# Reading a nanobody's interface with a phage head-tail connector protein

The target is a phage head-tail connector protein, or possibly one domain of it.

Target sequence: MDMIELFKASVPEENSEELIMQYLDTAQSIILAHRFPFGTDRTEVEPQYKGLQLRIAIDLYNKRGAEGEKAHSENGVSRTYESSWVSQQLLDEIVPKAEVL

Starting nanobody (VHH): QVQLQESGGGLVQAGGSLRLSCAASRSLDGLIAMNWYRQPPGMQRELVATIDFRGDTDYADSVKGRFTISRDRARNTVYLQMNSLKPEDTGVYYCNADIAVIGRGLPVDYWGQGTQVTVSS

Backbone model:
Amino acid sequence: MDMIELFKASVPEENSEELIMQYLDTAQSIILAHRFPFGTDRTEVEPQYKGLQLRIAIDLYNKRGAEGEKAHSENGVSRTYESSWVSQQLLDEIVPKAEVL
Amino acid sequence: QVQLQESGGGLVQAGGSLRLSCAASRSLDGLIAMNWYRQPPGMQRELVATIDFRGDTDYADSVKGRFTISRDRARNTVYLQMNSLKPEDTGVYYCNADIAVIGRGLPVDYWGQGTQVTVSS
Repeated sequence: MDMIELFKASVPEENSEELIMQYLDTAQSIILAHRFPFGTDRTEVEPQYKGLQLRIAIDLYNKRGAEGEKAHSENGVSRTYESSWVSQQLLDEIVPKAEVL
Repeated sequence: QVQLQESGGGLVQAGGSLRLSCAASRSLDGLIAMNWYRQPPGMQRELVATIDFRGDTDYADSVKGRFTISRDRARNTVYLQMNSLKPEDTGVYYCNADIAVIGRGLPVDYWGQGTQVTVSS
């Protein structure tokens, strides 16, 4: 089982694994930046944040889809939509932590 | 749609051990993670331990080295082994499953009813 399969379970109409991965990577970057404001070597979110990663990825995907027929972006997820378009309730779940680099 | 049932709570002396179980009512296709939370008296619910879909684990600092989360290979039950219990571990322990549900758009959290753990000094 992987995160792409979990995304597809929640959003079965999306078939592009490349697009799914772009949303999952964006969500991961958002979480890591808020979780470790002083930096981190991590390439993946902690086990406790895997559900949030999926929720943020779907949140971003749904907001793009709500714009109508411009379904995929040539730049993946628009950079103007990343952190500023994520629901504040989702961002509030992230507890900042200092980590030794 | 998914029911989680905790068991194994009770009264135990400080330094003792308890093993909590959380049984799911059916197979958990789309499972993202199983979690244990606890609510100490008069305090907010706090995350204690997580086991994700890969089997990777994480723990609150206050329980690290004393508690172990594990999952039955049948995939329907998660355990919390609690060793070296302290009065500070007293509270209601809740099981939580986070599941990606087909066709629902967002993952769904399922919660158990809770089981009381009381650690006497």

The site is mostly helical. The target offers nonpolar surface at M1, M3, L6, A9, P47, L54 and I58, alongside charged E44, E46, K50, R55 and D59. Numbering runs sequentially along each chain, without an antibody scheme, and every replacement is in the binder. All structures and outcomes here are computed predictions, not laboratory measurements.

## Round 1: D52→S/F53→Y/D56→L

Q: How does the starting design respond to D52→S/F53→Y/D56→L in CDR2?

A: The set is predicted to be very harmful, leaving no reliable pose. Binder D52 originally forms a salt bridge with target K50, F53 rests against target M1, D2, M3, L6 and K50, and D56 grazes target P47. Serine removes a charge and tyrosine adds a hydroxyl, but no single cause is isolated.

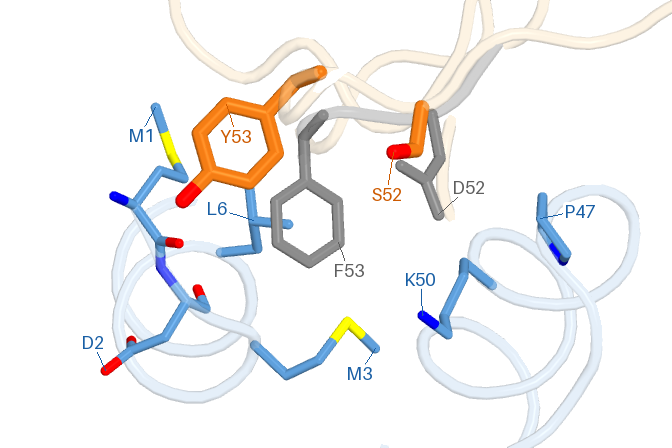
F53→Y and D52→S overlaid on the starting pose near target M1, M3, P47 and K50, with old side chains gray, new ones orange and target residues blue. In every panel, a dashed line is a polar contact in that particular model; the description keeps to bonds found in a majority of the models.

## Round 2: F53→V

Q: What about F53→V alone?

A: It is predicted to be severely harmful, with no trustworthy placement of the binder. Valine is nonpolar but short, and probably cannot span the surface that the ring covers between target M1 and K50.

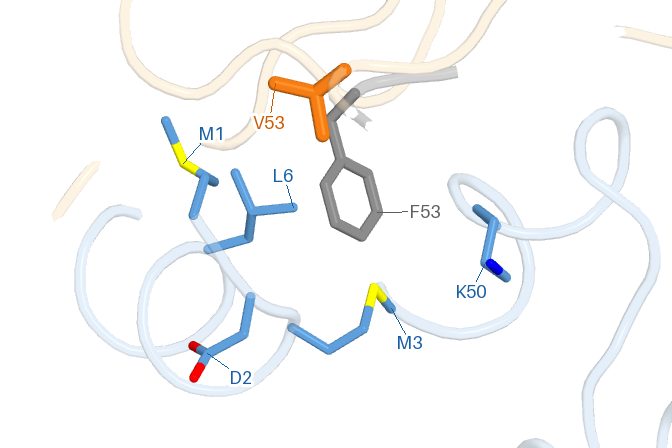
F53→V overlaid on the starting pose beside target M1, D2, M3, L6 and K50.

## Round 3: F53→L/I102→P/G105→L

Q: Suppose F53→L comes with I102→P/G105→L in CDR3. What follows?

A: Great harm is predicted, and the pose becomes uncertain. Besides removing the ring, the set alters binder I102, which touches target A9, and G105, whose backbone hydrogen-bonds to that of target S10. Their effects cannot be separated.

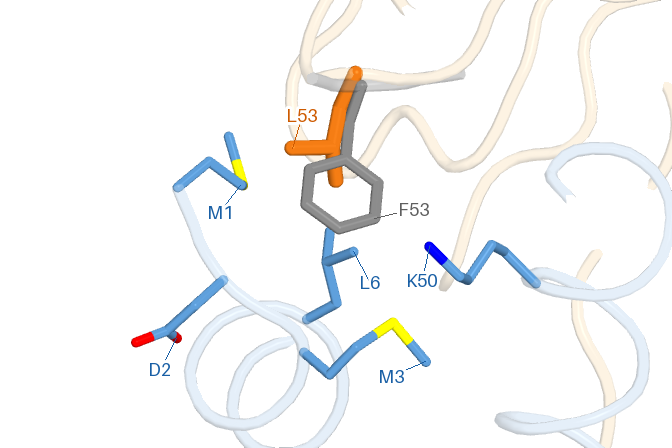
F53→L overlaid on the starting pose near target M1, M3, L6 and K50.

## Round 4: L106→M

Q: What does L106→M do in CDR3?

A: It is predicted to be helpful. Leucine lies against target I58, whereas methionine reaches target R55, I58 and D59. Its longer, unbranched chain seems to follow the helix surface better. This variant becomes the current lead.

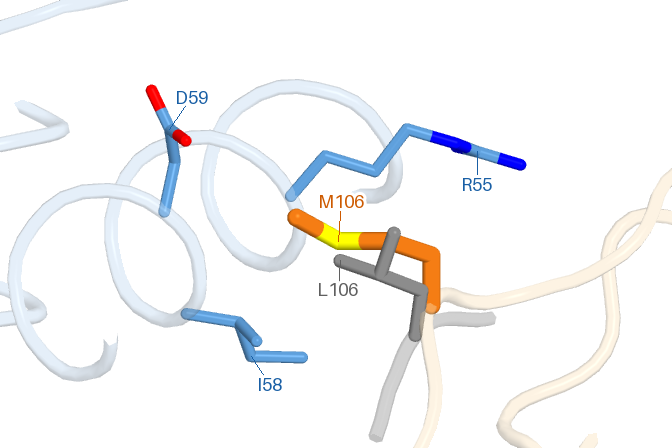
L106→M beside target R55, I58 and D59.

## Round 5: G105→Q

Q: With binder M106 in place, how does G105→Q fare?

A: The prediction is strongly harmful, and no dependable pose emerges. Binder G105 makes a backbone hydrogen bond with target S10. Glycine permits unusual backbone angles, so a side chain may disturb the loop as it sits in this particular lead.

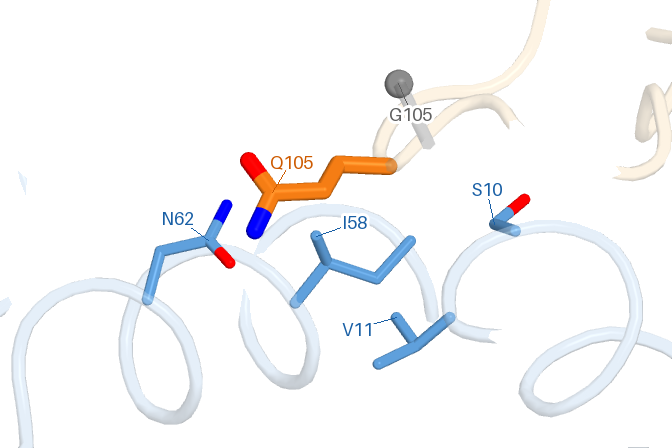
G105→Q overlaid on the lead's pose near target S10, V11, I58 and N62.

## Round 6: G30→W/G103→N

Q: What happens with G30→W/G103→N, in CDR1 and CDR3?

A: Together they are predicted to be very harmful. In the current lead, G30 skims target M1 and L6, and G103 shares a backbone hydrogen bond with target A9. Added bulk or a changed turn could be responsible, but there is no reliable pose to inspect.

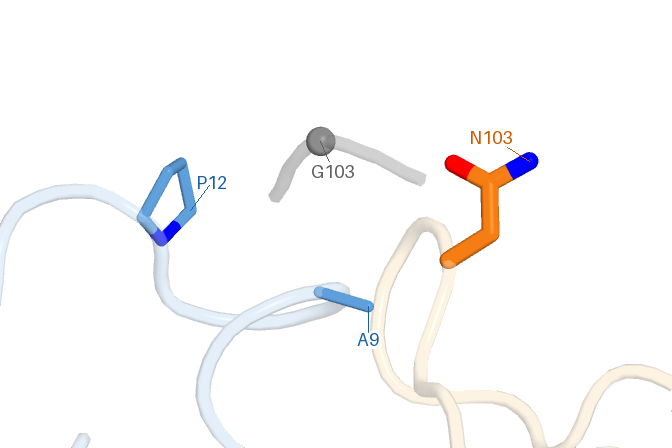
G103→N overlaid on the lead's pose near target A9 and P12.

## Round 7: D56→N

Q: What comes of D56→N, an acid-to-amide replacement in CDR2?

A: It is predicted to be harmful, though less so than the earlier setbacks. Both side chains only brush target P47, so the contacts do not explain the loss.

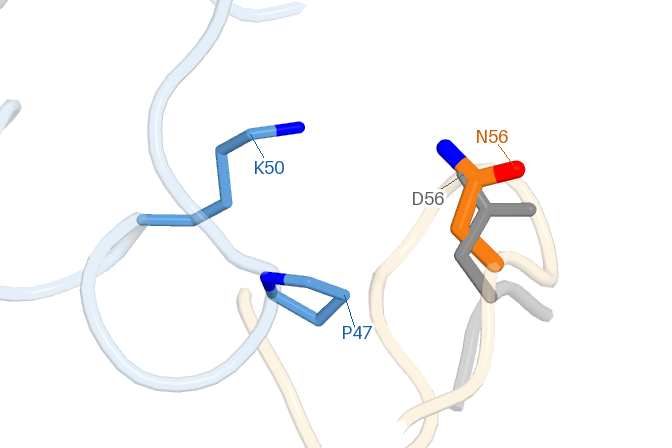
D56→N with target P47 and K50.

## Round 8: R54→W/T57→L

Q: How does CDR2 take R54→W/T57→L?

A: Severe harm is predicted, with no convincing complex. Binder R54 forms a salt bridge with target E44, despite lying near the like charge of target K50, while binder T57 hardly meets target P47. Losing the bridge is a plausible cause, though it is not tested alone.

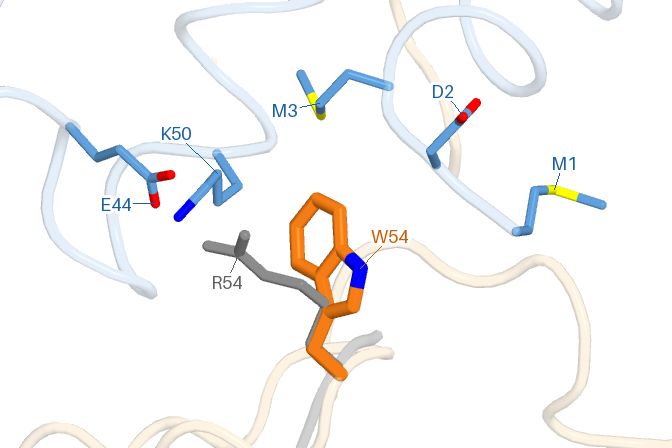
R54→W overlaid on the lead's pose near target M1, E44 and K50.

## Round 9: R54→Y/D98→N

Q: And R54→Y/D98→N, across CDR2 and CDR3?

A: This pair is also predicted to be very harmful, and its placement is unresolved. In the current lead, R54 pairs with target E44, and D98 with target R55. Tyrosine and asparagine can make hydrogen bonds, but neither supplies the charge for a salt bridge, which may explain the result.

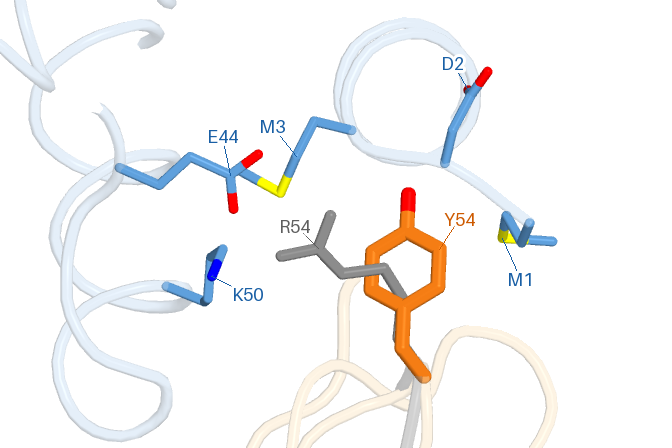
R54→Y overlaid on the lead's pose near target M1, E44 and K50.

## Round 10: G30→V/D52→L

Q: What should we expect from G30→V/D52→L?

A: The combination is predicted to be highly harmful and yields no credible pose. Binder G30 has little contact to lose, but D52 lies against target P47 and pairs with target K50. Leucine has a similar shape without the charge, making it a suspect, although valine may contribute.

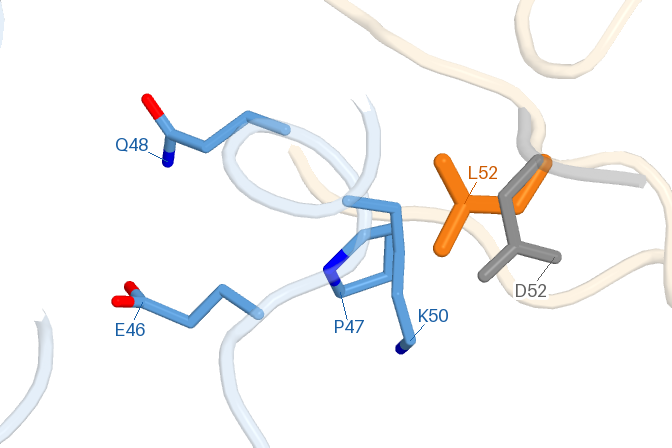
D52→L overlaid on the lead's pose near target P47, Q48 and K50.

## Round 11: D58→F/A100→V

Q: Where does D58→F/A100→V, in CDR2 and CDR3, take the design?

A: The pair is predicted to be helpful. Binder D58 touches target P47 but sits near negatively charged target E46. Phenylalanine removes that likely repulsion and covers target P47 and Q48. Valine extends position 100 from target L6 to A9 and S10 as well, although binder I32 loses its contact with target L6. Either replacement could drive the gain, and both join M106 in the current lead.

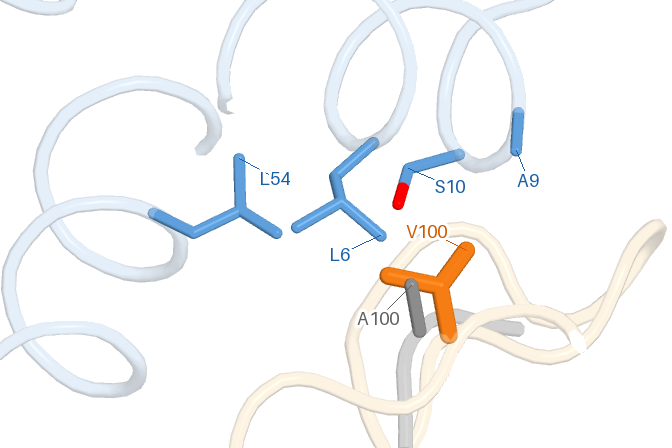
A100→V among target L6, A9, S10 and L54.

## Round 12: F58→Y/D98→Y/G105→L

Q: What is the effect of F58→Y/D98→Y/G105→L?

A: It is predicted to be very harmful, with no settled pose. Binder F58 covers target P47 and Q48, D98 pairs with target R55, and G105 now only skims target S10 and I58. Trading the acid for a bulky ring may matter most, but all three change at once.

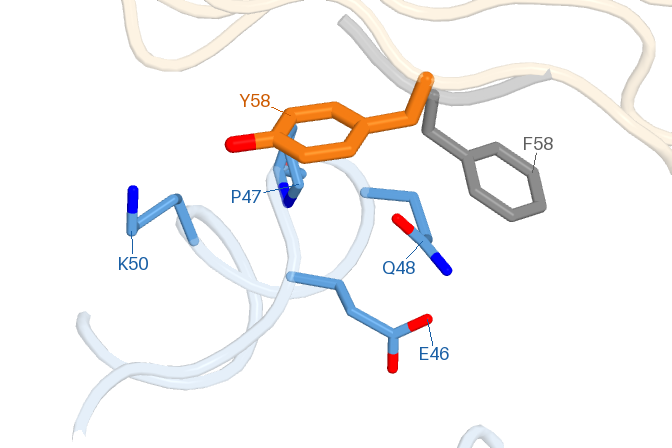
F58→Y overlaid on the lead's pose near target E46, P47 and Q48.

## Round 13: T57→S/F58→L/I102→F

Q: How does T57→S/F58→L/I102→F compare with the current lead?

A: It is predicted to be strongly harmful. Binder position 57 still grazes target P47, and L58 keeps target P47 and Q48 while adding E46. Binder F102 rests on target A9 and P12, where isoleucine scarcely reaches A9. These contacts do not account for the loss: touching more residues need not improve a design.

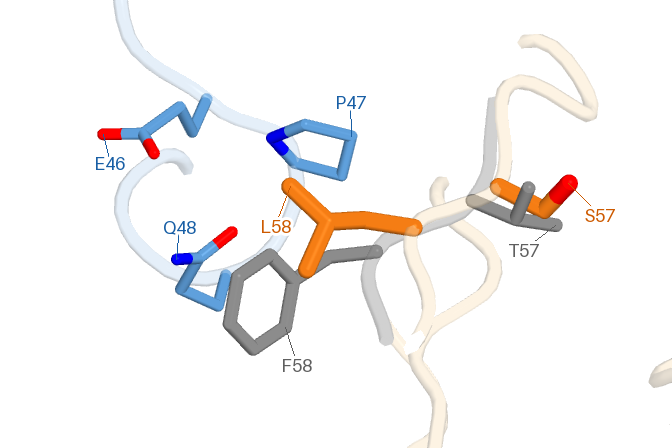
F58→L and T57→S beside target E46, P47 and Q48.

## Round 14: I32→Q/F58→L

Q: What if I32→Q in CDR1 accompanies F58→L?

A: Again the prediction is very harmful, this time without a reliable pose. Binder I32 sits against target K50, G51 and L54, where a polar amide may be poorly satisfied. Yet F58→L also removes the ring from target P47 and Q48 and features in the previous loss, so the blame stays open.

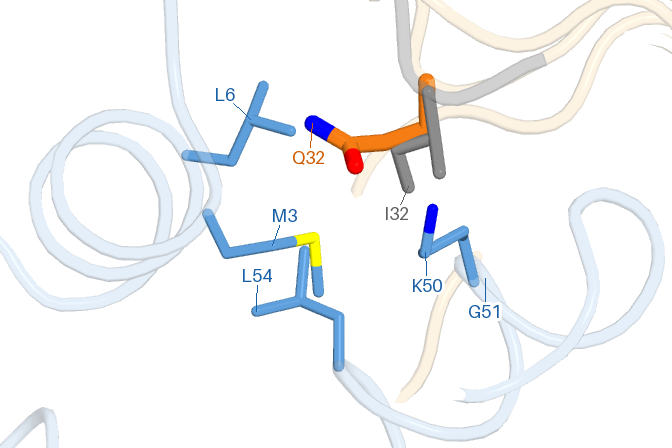
I32→Q overlaid on the lead's pose near target L6, K50, G51 and L54.

## Round 15: G30→Y/I102→P/G105→Q

Q: What do G30→Y/I102→P/G105→Q do together?

A: They are predicted to be helpful, and all three enter the current lead. Where binder G30 only skims target M1 and L6, tyrosine lies against M1, L6 and A9. Binder position 102 still just brushes target A9, and Q105 keeps only a glancing contact with target I58.

The ring's new nonpolar packing is an attractive explanation, but it is not isolated. Notice that G105→Q is predicted to be very harmful alone in round 5. The backbone bond to target S10 is already gone before the present round, so the loop may now depend less on glycine, or the accompanying replacements may compensate.

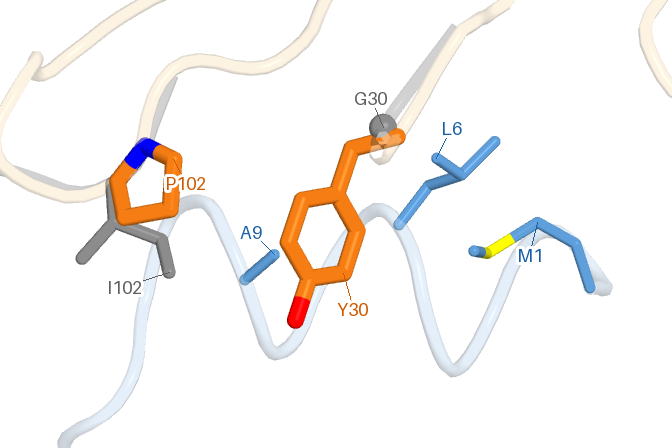
G30→Y and I102→P with target M1, L6 and A9.

## Round 16: D52→G/D98→Q/R104→Y

Q: How does D52→G/D98→Q/R104→Y turn out?

A: Severe harm is predicted, and the binder cannot be placed with confidence. Binder D52 and D98 lose the charges that pair with target K50 and R55, whereas binder R104 has only a faint contact with target S10. The missing acids seem the likelier cause.

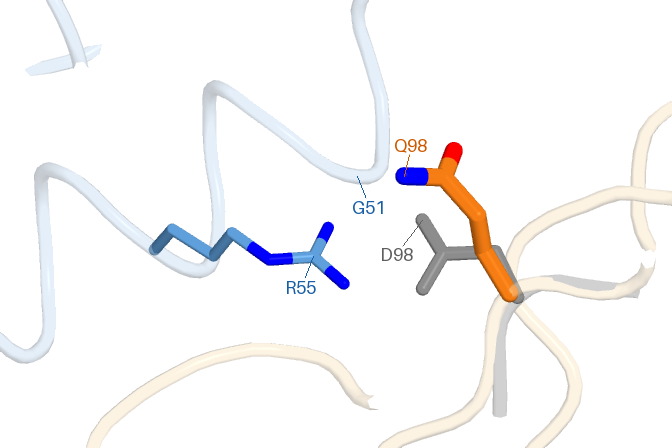
D98→Q overlaid on the lead's pose near target G51 and R55.

## Round 17: L31→I

Q: What does L31→I do in CDR1?

A: It is predicted to be harmless, leaving the design essentially unchanged. Both isomers just graze target L6, so moving the branch probably matters little. The current lead keeps L31.

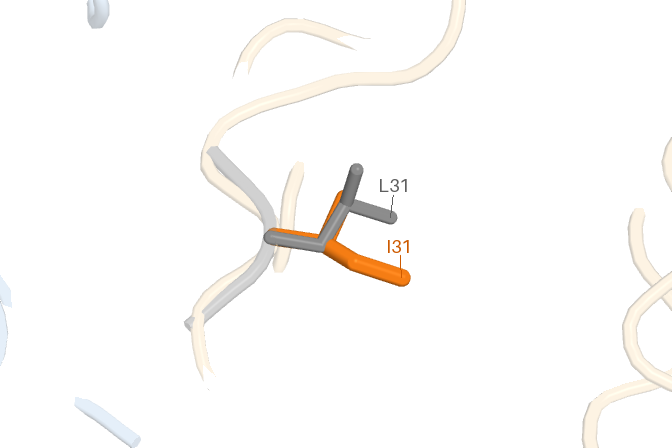
L31→I, with no target residue close enough to be drawn.

## What this target wants from a binder

The best design comes from round 15 and carries G30→Y/D58→F/A100→V/I102→P/G105→Q/L106→M. It is predicted to be far better than the start, with a confidently modelled interface.

Final sequence: QVQLQESGGGLVQAGGSLRLSCAASRSLDYLIAMNWYRQPPGMQRELVATIDFRGDTFYADSVKGRFTISRDRARNTVYLQMNSLKPEDTGVYYCNADIVVPGRQMPVDYWGQGTQVTVSS

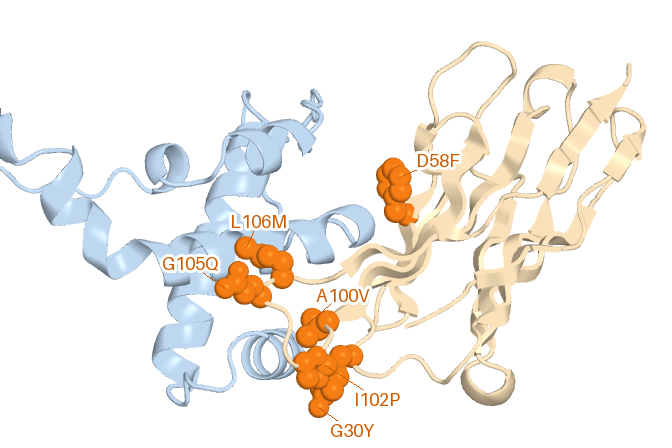
The whole final complex, with the target pale blue, the binder pale orange and side chains that differ from the start as orange spheres.

The predictions favor broad nonpolar coverage. Aromatic binder Y30 and F53, with compact V100, cover the target's N-terminal patch around L6. Aliphatic binder I32 again reaches target L6 as well as K50, G51 and L54. Binder F58 and T50 meet target P47 and Q48, while flexible M106 and its neighbor P107 follow the target helix around R55.

They also favor keeping complementary charges: binder D52 for target K50, binder D98 and D109 for target R55, and binder R54 for target E44. That advice rests on modelled contacts and combined replacements, and D109 is never varied.

The changes to avoid, by these predictions, are shrinking binder F53, stripping those charges and making D56→N. Replacing CDR3 glycines calls for care while their backbones bond to the target, since the same replacement can fare differently once its surroundings change.